# Designing a minibinder against phage protein GP20

The target is the phage minor structural protein GP20, or possibly one domain of it. The binding site runs along its helices and includes a short loop between them. The binder is a 68-residue miniprotein that meets the site with two helices.

Target sequence: MEEIMKREFLADLGLSDEVIDKVMAEHGKTVQDTQNKLKTAKDELEAKDADLATANQTITELQKSNTDNAELQKQVEDYQTKLSEAEAQRQADRKTAYIELGLTKAGVKNSKAVSALLDLEKIAEDDKGWTGLDDQLSALKESDSYLFESESQSQPTPVITAGGNPDGAPAGEKDAWAEVAARYQ

Starting binder sequence: SDDDDDDDDNNEDKVLRKIQRFERRFNRRMRRVLRMLIRIAKKNEKKGKNPKSLRKIIKKLQKFLKRI

Structure prediction before any mutation:
Amino acid sequence: MEEIMKREFLADLGLSDEVIDKVMAEHGKTVQDTQNKLKTAKDELEAKDADLATANQTITELQKSNTDNAELQKQVEDYQTKLSEAEAQRQADRKTAYIELGLTKAGVKNSKAVSALLDLEKIAEDDKGWTGLDDQLSALKESDSYLFESESQSQPTPVITAGGNPDGAPAGEKDAWAEVAARYQ
Amino acid sequence: SDDDDDDDDNNEDKVLRKIQRFERRFNRRMRRVLRMLIRIAKKNEKKGKNPKSLRKIIKKLQKFLKRI
């Protein structure tokens, strides 16, 4: 997916080798920068667990130091509930981020439409990572392939006149897309 | 999604913005909780109940709030 633009495509437009070199270099930088920022943002979202643990521990210390103060205990309980709600929202956000990234890597044309077809209850995180998304996407690719970007390896256009190769885009562009999808099983 | 439809943005940029929005929302909720806990602790410190313990906890919460 990082290399969705191919040198052959640019050459077919009549661009010089110098211009093609500049376009390929700038495109690669932009895609890599986005991927790095996405990984960093995902890691930061996942690292907030330590902040939640610190907040919970501090609240517990506050309660333990003030067991005889019923007013304080009641007020703190209200904010323990708000913190639990923030934690639940954070877990939902982590799940949404995982799904959205997986849909993007799978080449989904309309994330909202495909998300509506997923059984979210079967998508879960355990010690080994997230599970349940890849199987559902594979099934959807078989049953509703129109929801996904074409991978183009499925058919070189033999239906076009016997023995002639059609006016197709270079196969390399679609090969790169299929390679990315396979990489993120 | 209802994100920007700019041709320069790919789907991964849209996911990045969504993740960043999630982080801002979480930080906002956490800061609100921390500010209110500090307020509660300061009020009780002034009442004289366990002032040394509450002062210690207030400093912890203030440090945490600054980091977030």
């Amino acid at each position: 997916m990082e290399e969705i633009m191919k040198r052959e495509f640019l050459a077919d437009l009549g661009l010089s080798d110098e211009v093609i070199d500049k376009v390929m270099a700038e495109h690669g930088k932009t895609v890599q920068d986005t991927q790095n920022k996405l990984k960093t943002a995902k890691d930061e979202l996942e690292a907030k667990d330590a902040d939640l643990a610190t907040a919970n521990q501090t609240i517990t210390e506050l309660q333990k130091s003030n067991t005889d103060n019923a007013e304080l205990q009641k007020q703190v309980e209200d904010y323990q509930t708000k913190l639990s709600e923030a934690e639940a929202q954070r877990q939902a956000d982590r799940k949404t981020a995982y799904i959205e990234l997986g849909l993007t890597k799978a080449g989904v044309k309309n994330s909202k439409a495909v998300s509506a077809l997923l059984d979210l209850e079967k998508i879960a995180e355990d010690d080994k990572g997230w599970t349940g998304l890849d199987d559902q996407l594979s099934a959807l690719k078989e049953s509703d392939s129109y929801l996904f970007e074409s991978e183009s390896q499925s058919q070189p256009t033999p239906v076009i006149t016997a023995g002639g190769n059609p006016d197709g885009a270079p196969a390399g562009e679609k090969d790169a897309w299929a390679e990315v999808a396979a990489r993120y099983q | 999604s209802d994100d920007d439809d700019d041709d320069d943005d790919n789907n991964e940029d849209k996911v990045l913005r969504k993740i960043q929005r999630f982080e801002r929302r979480f930080n906002r909720r956490m800061r609100r909780v921390l500010r209110m806990l500090i307020r509660i602790a300061k009020k009780n410190e002034k009442k004289g109940k366990n002032p040394k313990s509450l002062r210690k906890i207030i400093k912890k919460l203030q440090k945490f709030l600054k980091r977030i």

All structures and outcomes here are model predictions, with no experimental measurement behind them. Each trial mutates the working design, meaning the best binder so far, and is compared with it. Mutations always refer to the binder.

## The first helix

Does E12R/R29G reduce predicted binding to the target?

Prediction: Yes, it reduces it greatly. In the starting design, binder E12 rests against target L38 and binder R29 against target A86. The variant cannot be placed reliably, so its contacts are unknown. Arginine reverses the charge at 12, while glycine removes the side chain at 29 and tends to loosen a helix. Either could be responsible, and neither is kept.

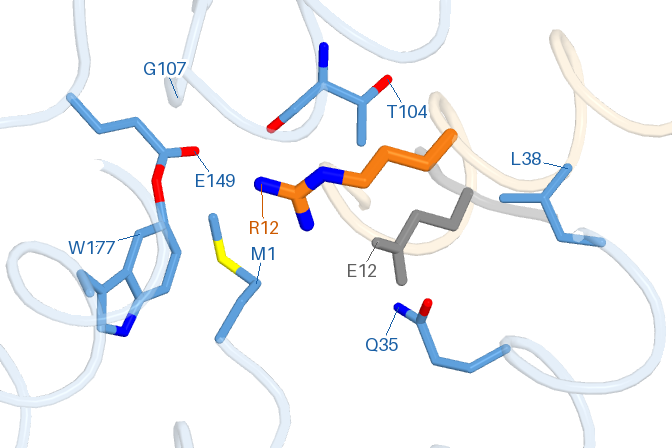
E12R laid onto the earlier design's pose near target Q35, L38 and T104, with the old side chain gray, the new one orange and target residues blue. Dashes in these pictures mark polar contacts in a single prediction; the text counts only contacts that most of the models share.

Is the E12L/R29L variant predicted to strengthen or weaken binding?

Prediction: It is predicted to weaken it. Binder L12 keeps the contact with target L38 and adds T34 and T104, while binder L29 still meets target A86. Binder D8 also comes near target E149, pairing two negative charges. That repulsion or the loss of two charged side chains may outweigh the added packing. The starting design stays.

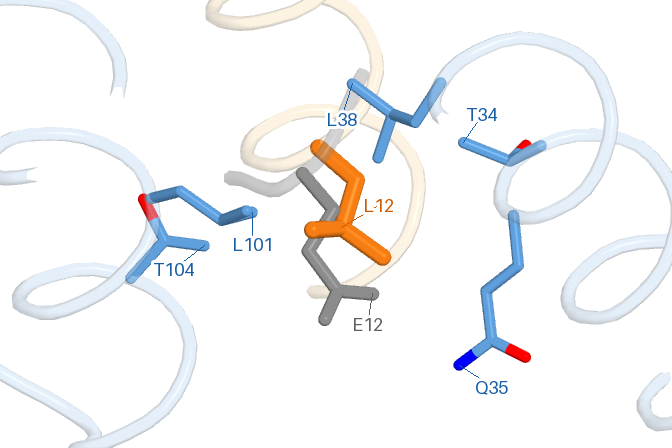
E12L with target T34, L38, L101 and T104.

How does the L16E/R29Q variant bind compared with the working design?

Prediction: It is expected to bind more weakly. Binder L16 lies against target K37 and L38, and binder R29 against target A86, but the variant has no dependable pose to compare. It puts a negative charge at 16 and removes a positive one at 29. The effects cannot be separated, and the pair is dropped.

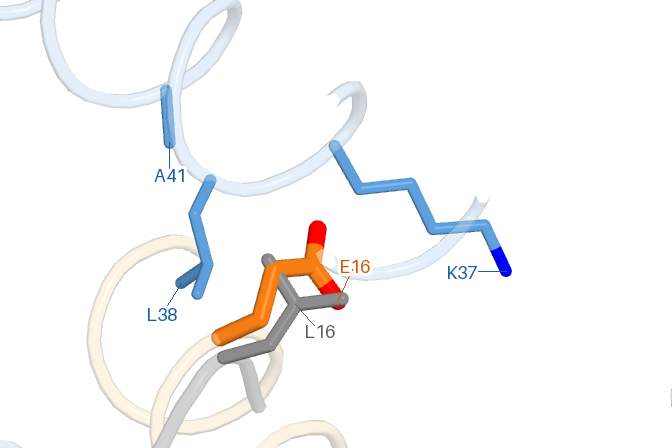
L16E with target K37, L38 and A41.

Does F26L/R29Y reduce predicted binding?

Prediction: Yes, by a large margin. Binder F26 sits against target L52 and R90, one helical turn from R29 and its contact with target A86. The model finds no convincing placement for the variant. Leucine may fill less of the space at 26, or tyrosine may fit poorly at 29. The working design is unchanged.

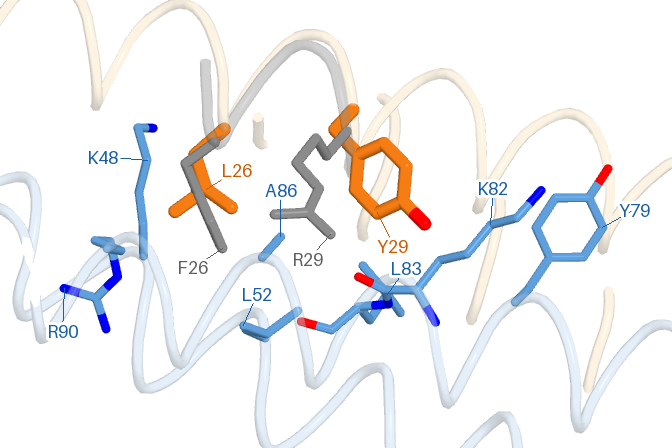
F26L/R29Y with target K48, L52, K82, A86 and R90.

## Around the target's loop

Is the L54N variant predicted to strengthen or weaken binding?

Prediction: It is predicted to strengthen it greatly. Binder L54, on the second helix, only leans against N66 in the target's loop, whereas N54 forms a hydrogen bond with it. A short amide plausibly suits this polar partner better than a hydrocarbon does. Nearby, binder A41 gains contact with target L62 and binder N50 with target S65, although farther off binder M30 leaves target L52. L54N enters the working design.

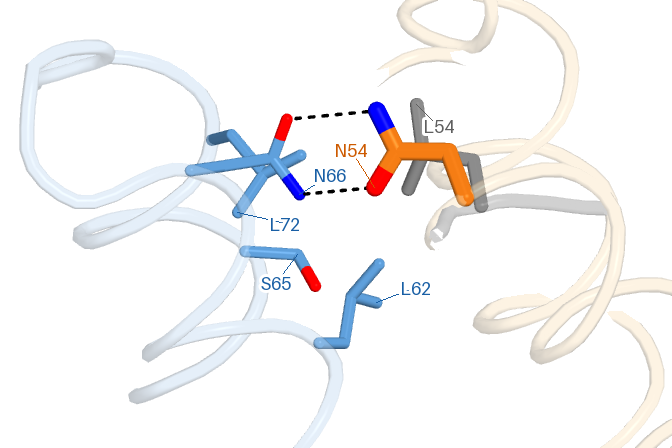
L54N with target L62, S65, N66 and L72.

How does the I40V/N54L variant bind compared with the working design?

Prediction: It is expected to bind more weakly. Binder I40 touches target L72, Q75 and Y79, and the shorter valine no longer reaches Y79. Leucine at 54 gives up the hydrogen bond and only grazes target L62 and N66. Since this undoes the previous gain, valine's own effect is uncertain. I40 and N54 remain.

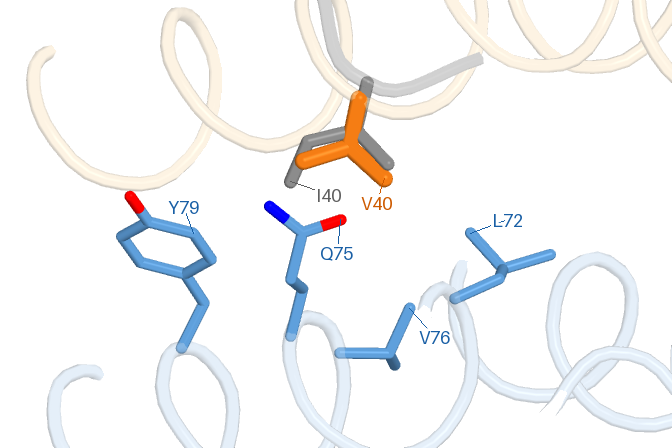
I40V with target L72, Q75, V76 and Y79.

Does I19L/I40F reduce predicted binding?

Prediction: Yes, sharply. Binder I19 nests among target A41, L45 and A97, while leucine keeps only A97 of these and picks up R94. Phenylalanine at binder position 40 trades target Y79 for E71, and the whole binder shifts. Both replacements are hydrophobic, which suggests that shape matters at one or both positions. Neither is carried forward.

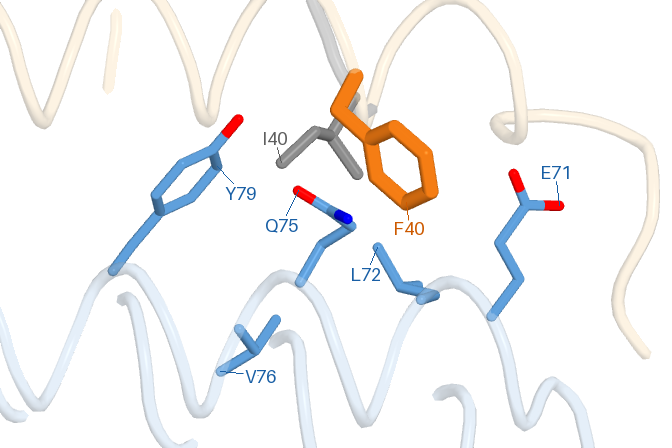
I40F with target E71, L72, Q75 and Y79.

## The middle of the site and its flanks

Is the E23Y variant predicted to strengthen or weaken binding?

Prediction: It is predicted to weaken it greatly. Binder E23 makes a salt bridge with target K48 but also sits close to the like-charged target E44. Tyrosine removes both the attraction and the repulsion, and the variant has no reliable pose. Its large ring may be hard to accommodate here. E23 stays for this round.

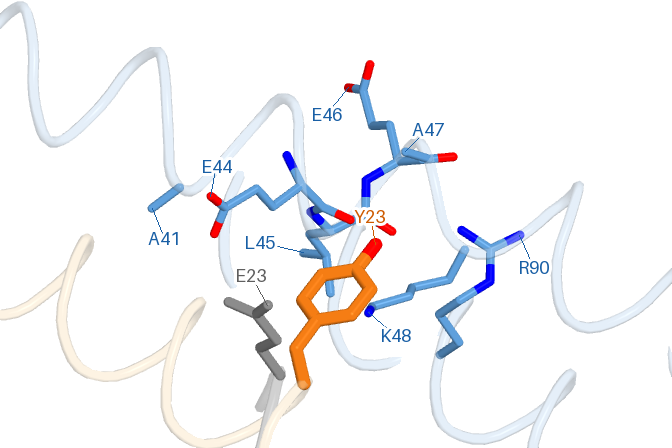
E23Y laid onto the earlier design's pose near target A41, E44, L45 and K48.

How does the N54E/I57V variant bind compared with the working design?

Prediction: It is expected to bind far more weakly. Binder N54 hydrogen-bonds to target N66, and binder I57 lies against target E61 and L62. The variant's placement is uncertain. Glutamate is longer than asparagine and cannot donate a side-chain hydrogen bond when charged, while valine offers less packing surface. Either could matter, and both are dropped.

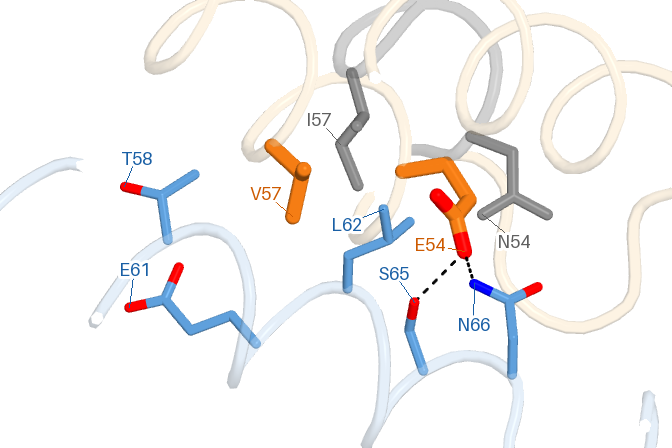
N54E/I57V with target E61, L62, S65 and N66.

Does F26S reduce predicted binding?

Prediction: Yes, it reduces it greatly. In the working design, the ring of binder F26 spans target K48, L52, A86 and R90, whereas serine just brushes R90. With no other mutation present, the result points to a need for nonpolar bulk here, against both the hydrophobic residues and the carbon stems of lysine and arginine. F26 is retained.

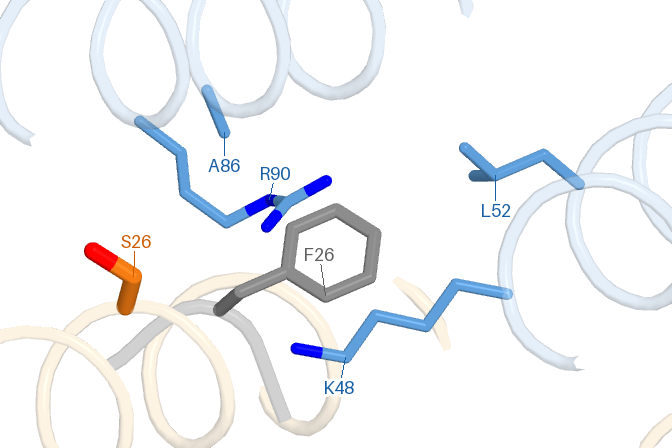
F26S with target K48, L52, A86 and R90.

Is the Q20R/E23I variant predicted to strengthen or weaken binding?

Prediction: It is predicted to strengthen it. Binder I23 gives up the salt bridge to target K48, but it escapes the charge conflict with E44 and settles against A41, E44 and L45. Binder Q20 has no steady partner, and R20 only skims target K37. Tyrosine also removed the charge at 23, so isoleucine's compact shape may be what helps, though the credit belongs to the pair. Both mutations join the working design.

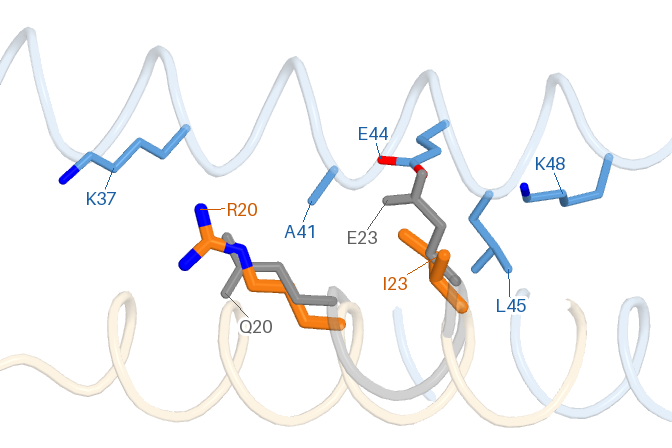
Q20R/E23I with target K37, A41, E44, L45 and K48.

How does the E12F/F22W variant bind compared with the working design?

Prediction: It is expected to bind much more weakly. Binder F12 leaves target L38 for T34, L101 and K105. Binder F22 touches target L45, D93 and T96, of which tryptophan retains only L45. The pose moves, separating binder V15 from target E100 and binder I19 from target A97. One or both larger side chains may push the helix out of position, and neither is kept.

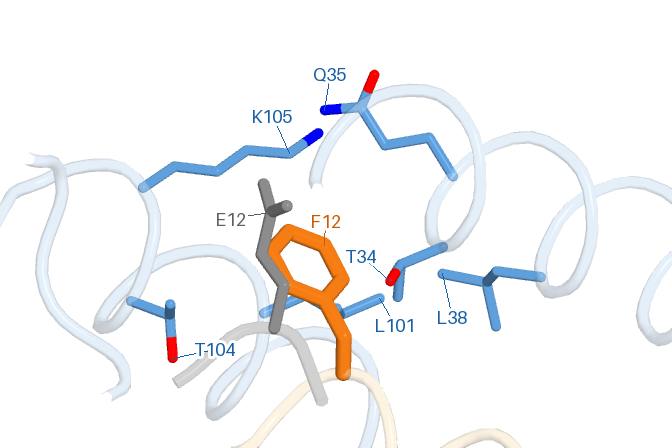
E12F with target T34, L38, L101 and K105.

Does F22Y reduce predicted binding?

Prediction: No, binding holds at about the same level. Binder Y22 stays against target L45 and D93, though it loses T96. Tyrosine preserves the six-membered ring, and its hydroxyl appears to be tolerated on this partly polar surface. With no clear gain, the working design keeps F22.

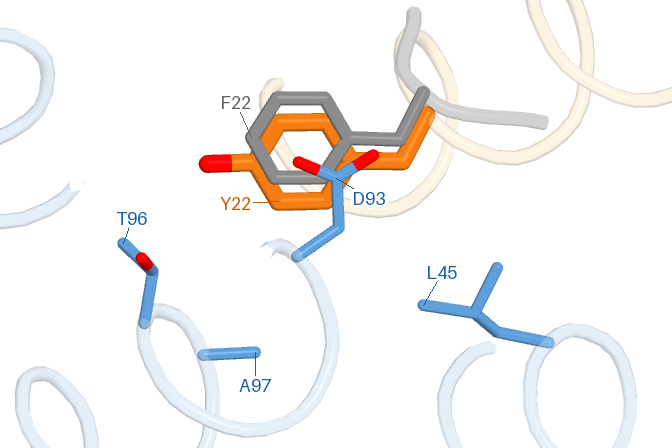
F22Y with target L45, D93, T96 and A97.

## The second helix and outlying contacts

Is the V15Q/N54Q variant predicted to strengthen or weaken binding?

Prediction: It is predicted to weaken it greatly. Binder V15 fits among target L38, E100 and L101, and binder N54 bonds to target N66. No trustworthy pose emerges for the variant. Glutamine brings a polar group beside the leucines at one site and lengthens the amide's reach at the other, so either fit could suffer. Both mutations are discarded.

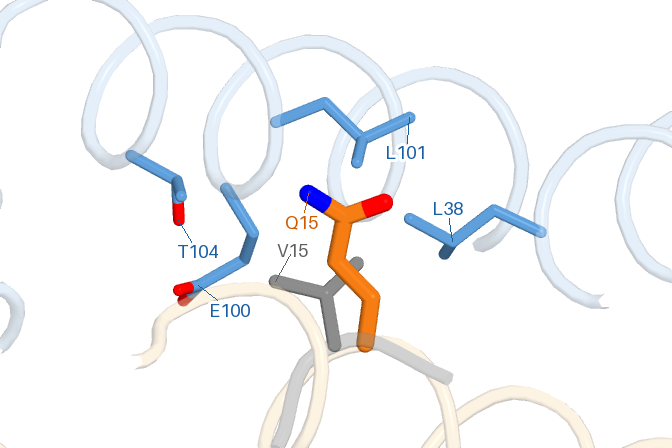
V15Q laid onto the earlier design's pose near target L38, E100, L101 and T104.

How does the R29A/I57A variant bind compared with the working design?

Prediction: It is expected to bind far more weakly. Binder R29 reaches target A86, and binder I57 covers target E61 and L62. The model cannot settle on a placement for the variant. Alanine favors helices, so lost side-chain contact is a likelier cause than a damaged helix, though the responsible position is unknown. R29 and I57 stay.

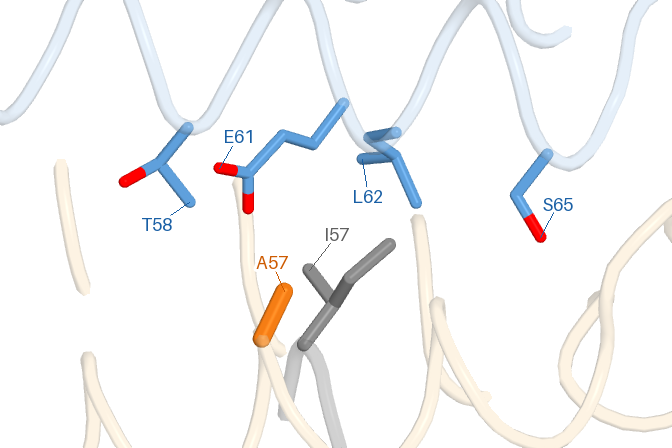
I57A laid onto the earlier design's pose near target T58, E61, L62 and S65.

Does N10S/R67K reduce predicted binding?

Prediction: Yes, substantially. Neither asparagine nor serine at binder position 10 has a lasting target contact, and binder K67 preserves the salt bridge that R67 makes with target D51. Binder M30 even gains a contact with target A55. These contacts do not explain the drop, and the pair is not adopted.

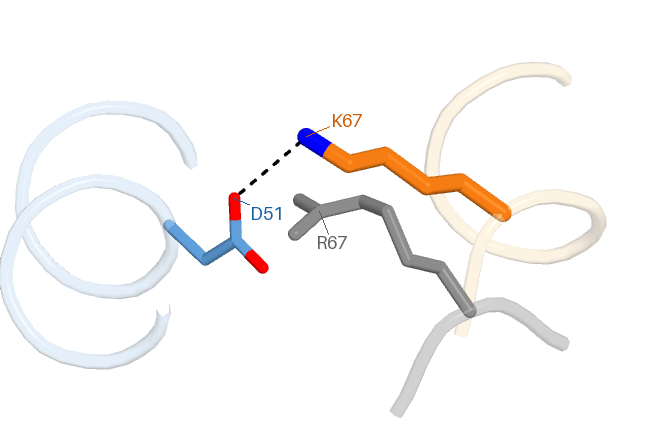
R67K with target D51.

Is the K60R/F64N variant predicted to strengthen or weaken binding?

Prediction: It is predicted to weaken it greatly. Binder K60 forms a salt bridge with target E61, and binder F64 lies over target D51, T54 and A55. The variant lacks a reliable pose. Arginine keeps the positive charge, so the small, polar asparagine is the more natural suspect, but it is not tested alone. Neither mutation is kept.

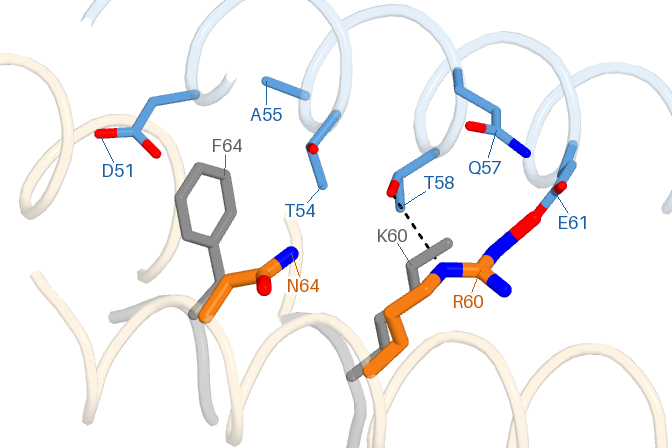
K60R/F64N with target D51, T54, A55 and E61.

How does the L16E/F64L variant bind compared with the working design?

Prediction: It is expected to bind more tightly. Binder L64 keeps phenylalanine's contacts with target D51, T54 and A55, suggesting that this patch accepts a nonpolar side chain without a ring. Binder E16, like L16, lies against target K37 and L38. One turn away, binder R20 now touches target A41 and forms a salt bridge with target E44.

L16E fared worse alongside R29Q in the starting design, so its effect may depend on context, or the accompanying mutation may decide each result. Both L16E and F64L are carried forward.

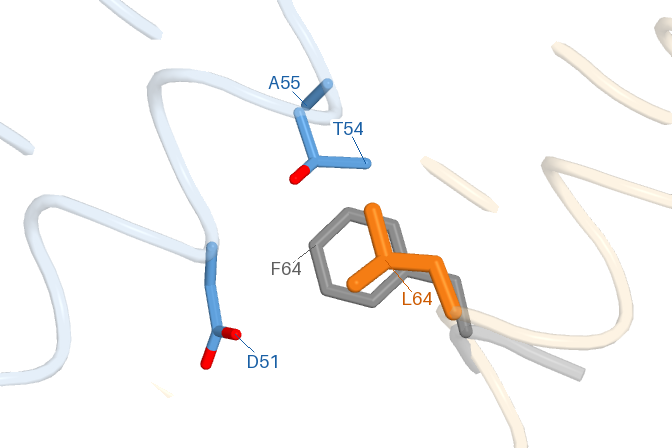
F64L with target D51, T54 and A55.

## What the target wants from a binder

The best design carries L16E/Q20R/E23I/L54N/F64L. It has a confidently modelled interface and is predicted to bind far better than the starting design.

Final binder sequence: SDDDDDDDDNNEDKVERKIRRFIRRFNRRMRRVLRMLIRIAKKNEKKGKNPKSNRKIIKKLQKLLKRI

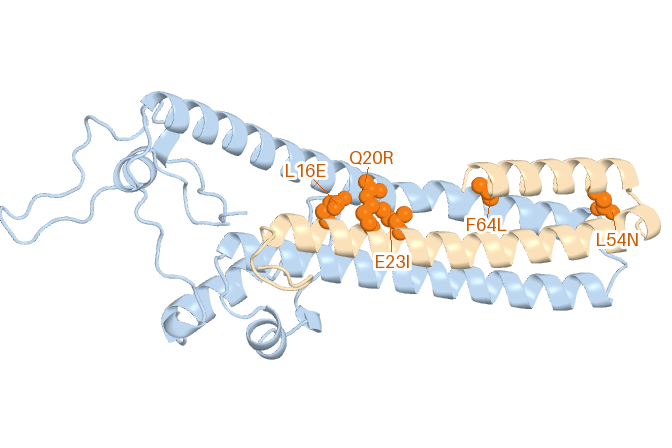
The whole final complex, with the target pale blue, the binder pale orange and the side chains that differ from the start shown as orange spheres.

Along the binder's first helix, the predictions favor a stripe of well-fitted nonpolar side chains: V15, I19, F22, I23, F26 and I40, joined by the untested M30, V33 and L37. The clearest case is F26, whose ring lies among target K48, L52, A86 and R90. Position 22 accepts phenylalanine or tyrosine, and the best design has compact isoleucine at 23, facing target A41 and L45.

On the second helix, the predictions favor asparagine at 54 for its hydrogen bond to target N66, the only gain traced to a single mutation. They also favor nonpolar side chains at 57 and 64, against target L62 and A55 respectively. Complementary charges line the final interface, with binder K18, R20, R25, K49, K60 and R67 pairing with target E100, E44, D93, D68, E61 and D51 in that order, although no pair's contribution is isolated.

The predictions argue against serine at binder position 26, tyrosine at 23 and leucine at 54. Every variant that replaces binder E12, R29 or I57 also fares worse, as do those with a larger ring at 22 or a new ring at 40. Each of these carries a second mutation, so they are grounds for caution rather than firm rules.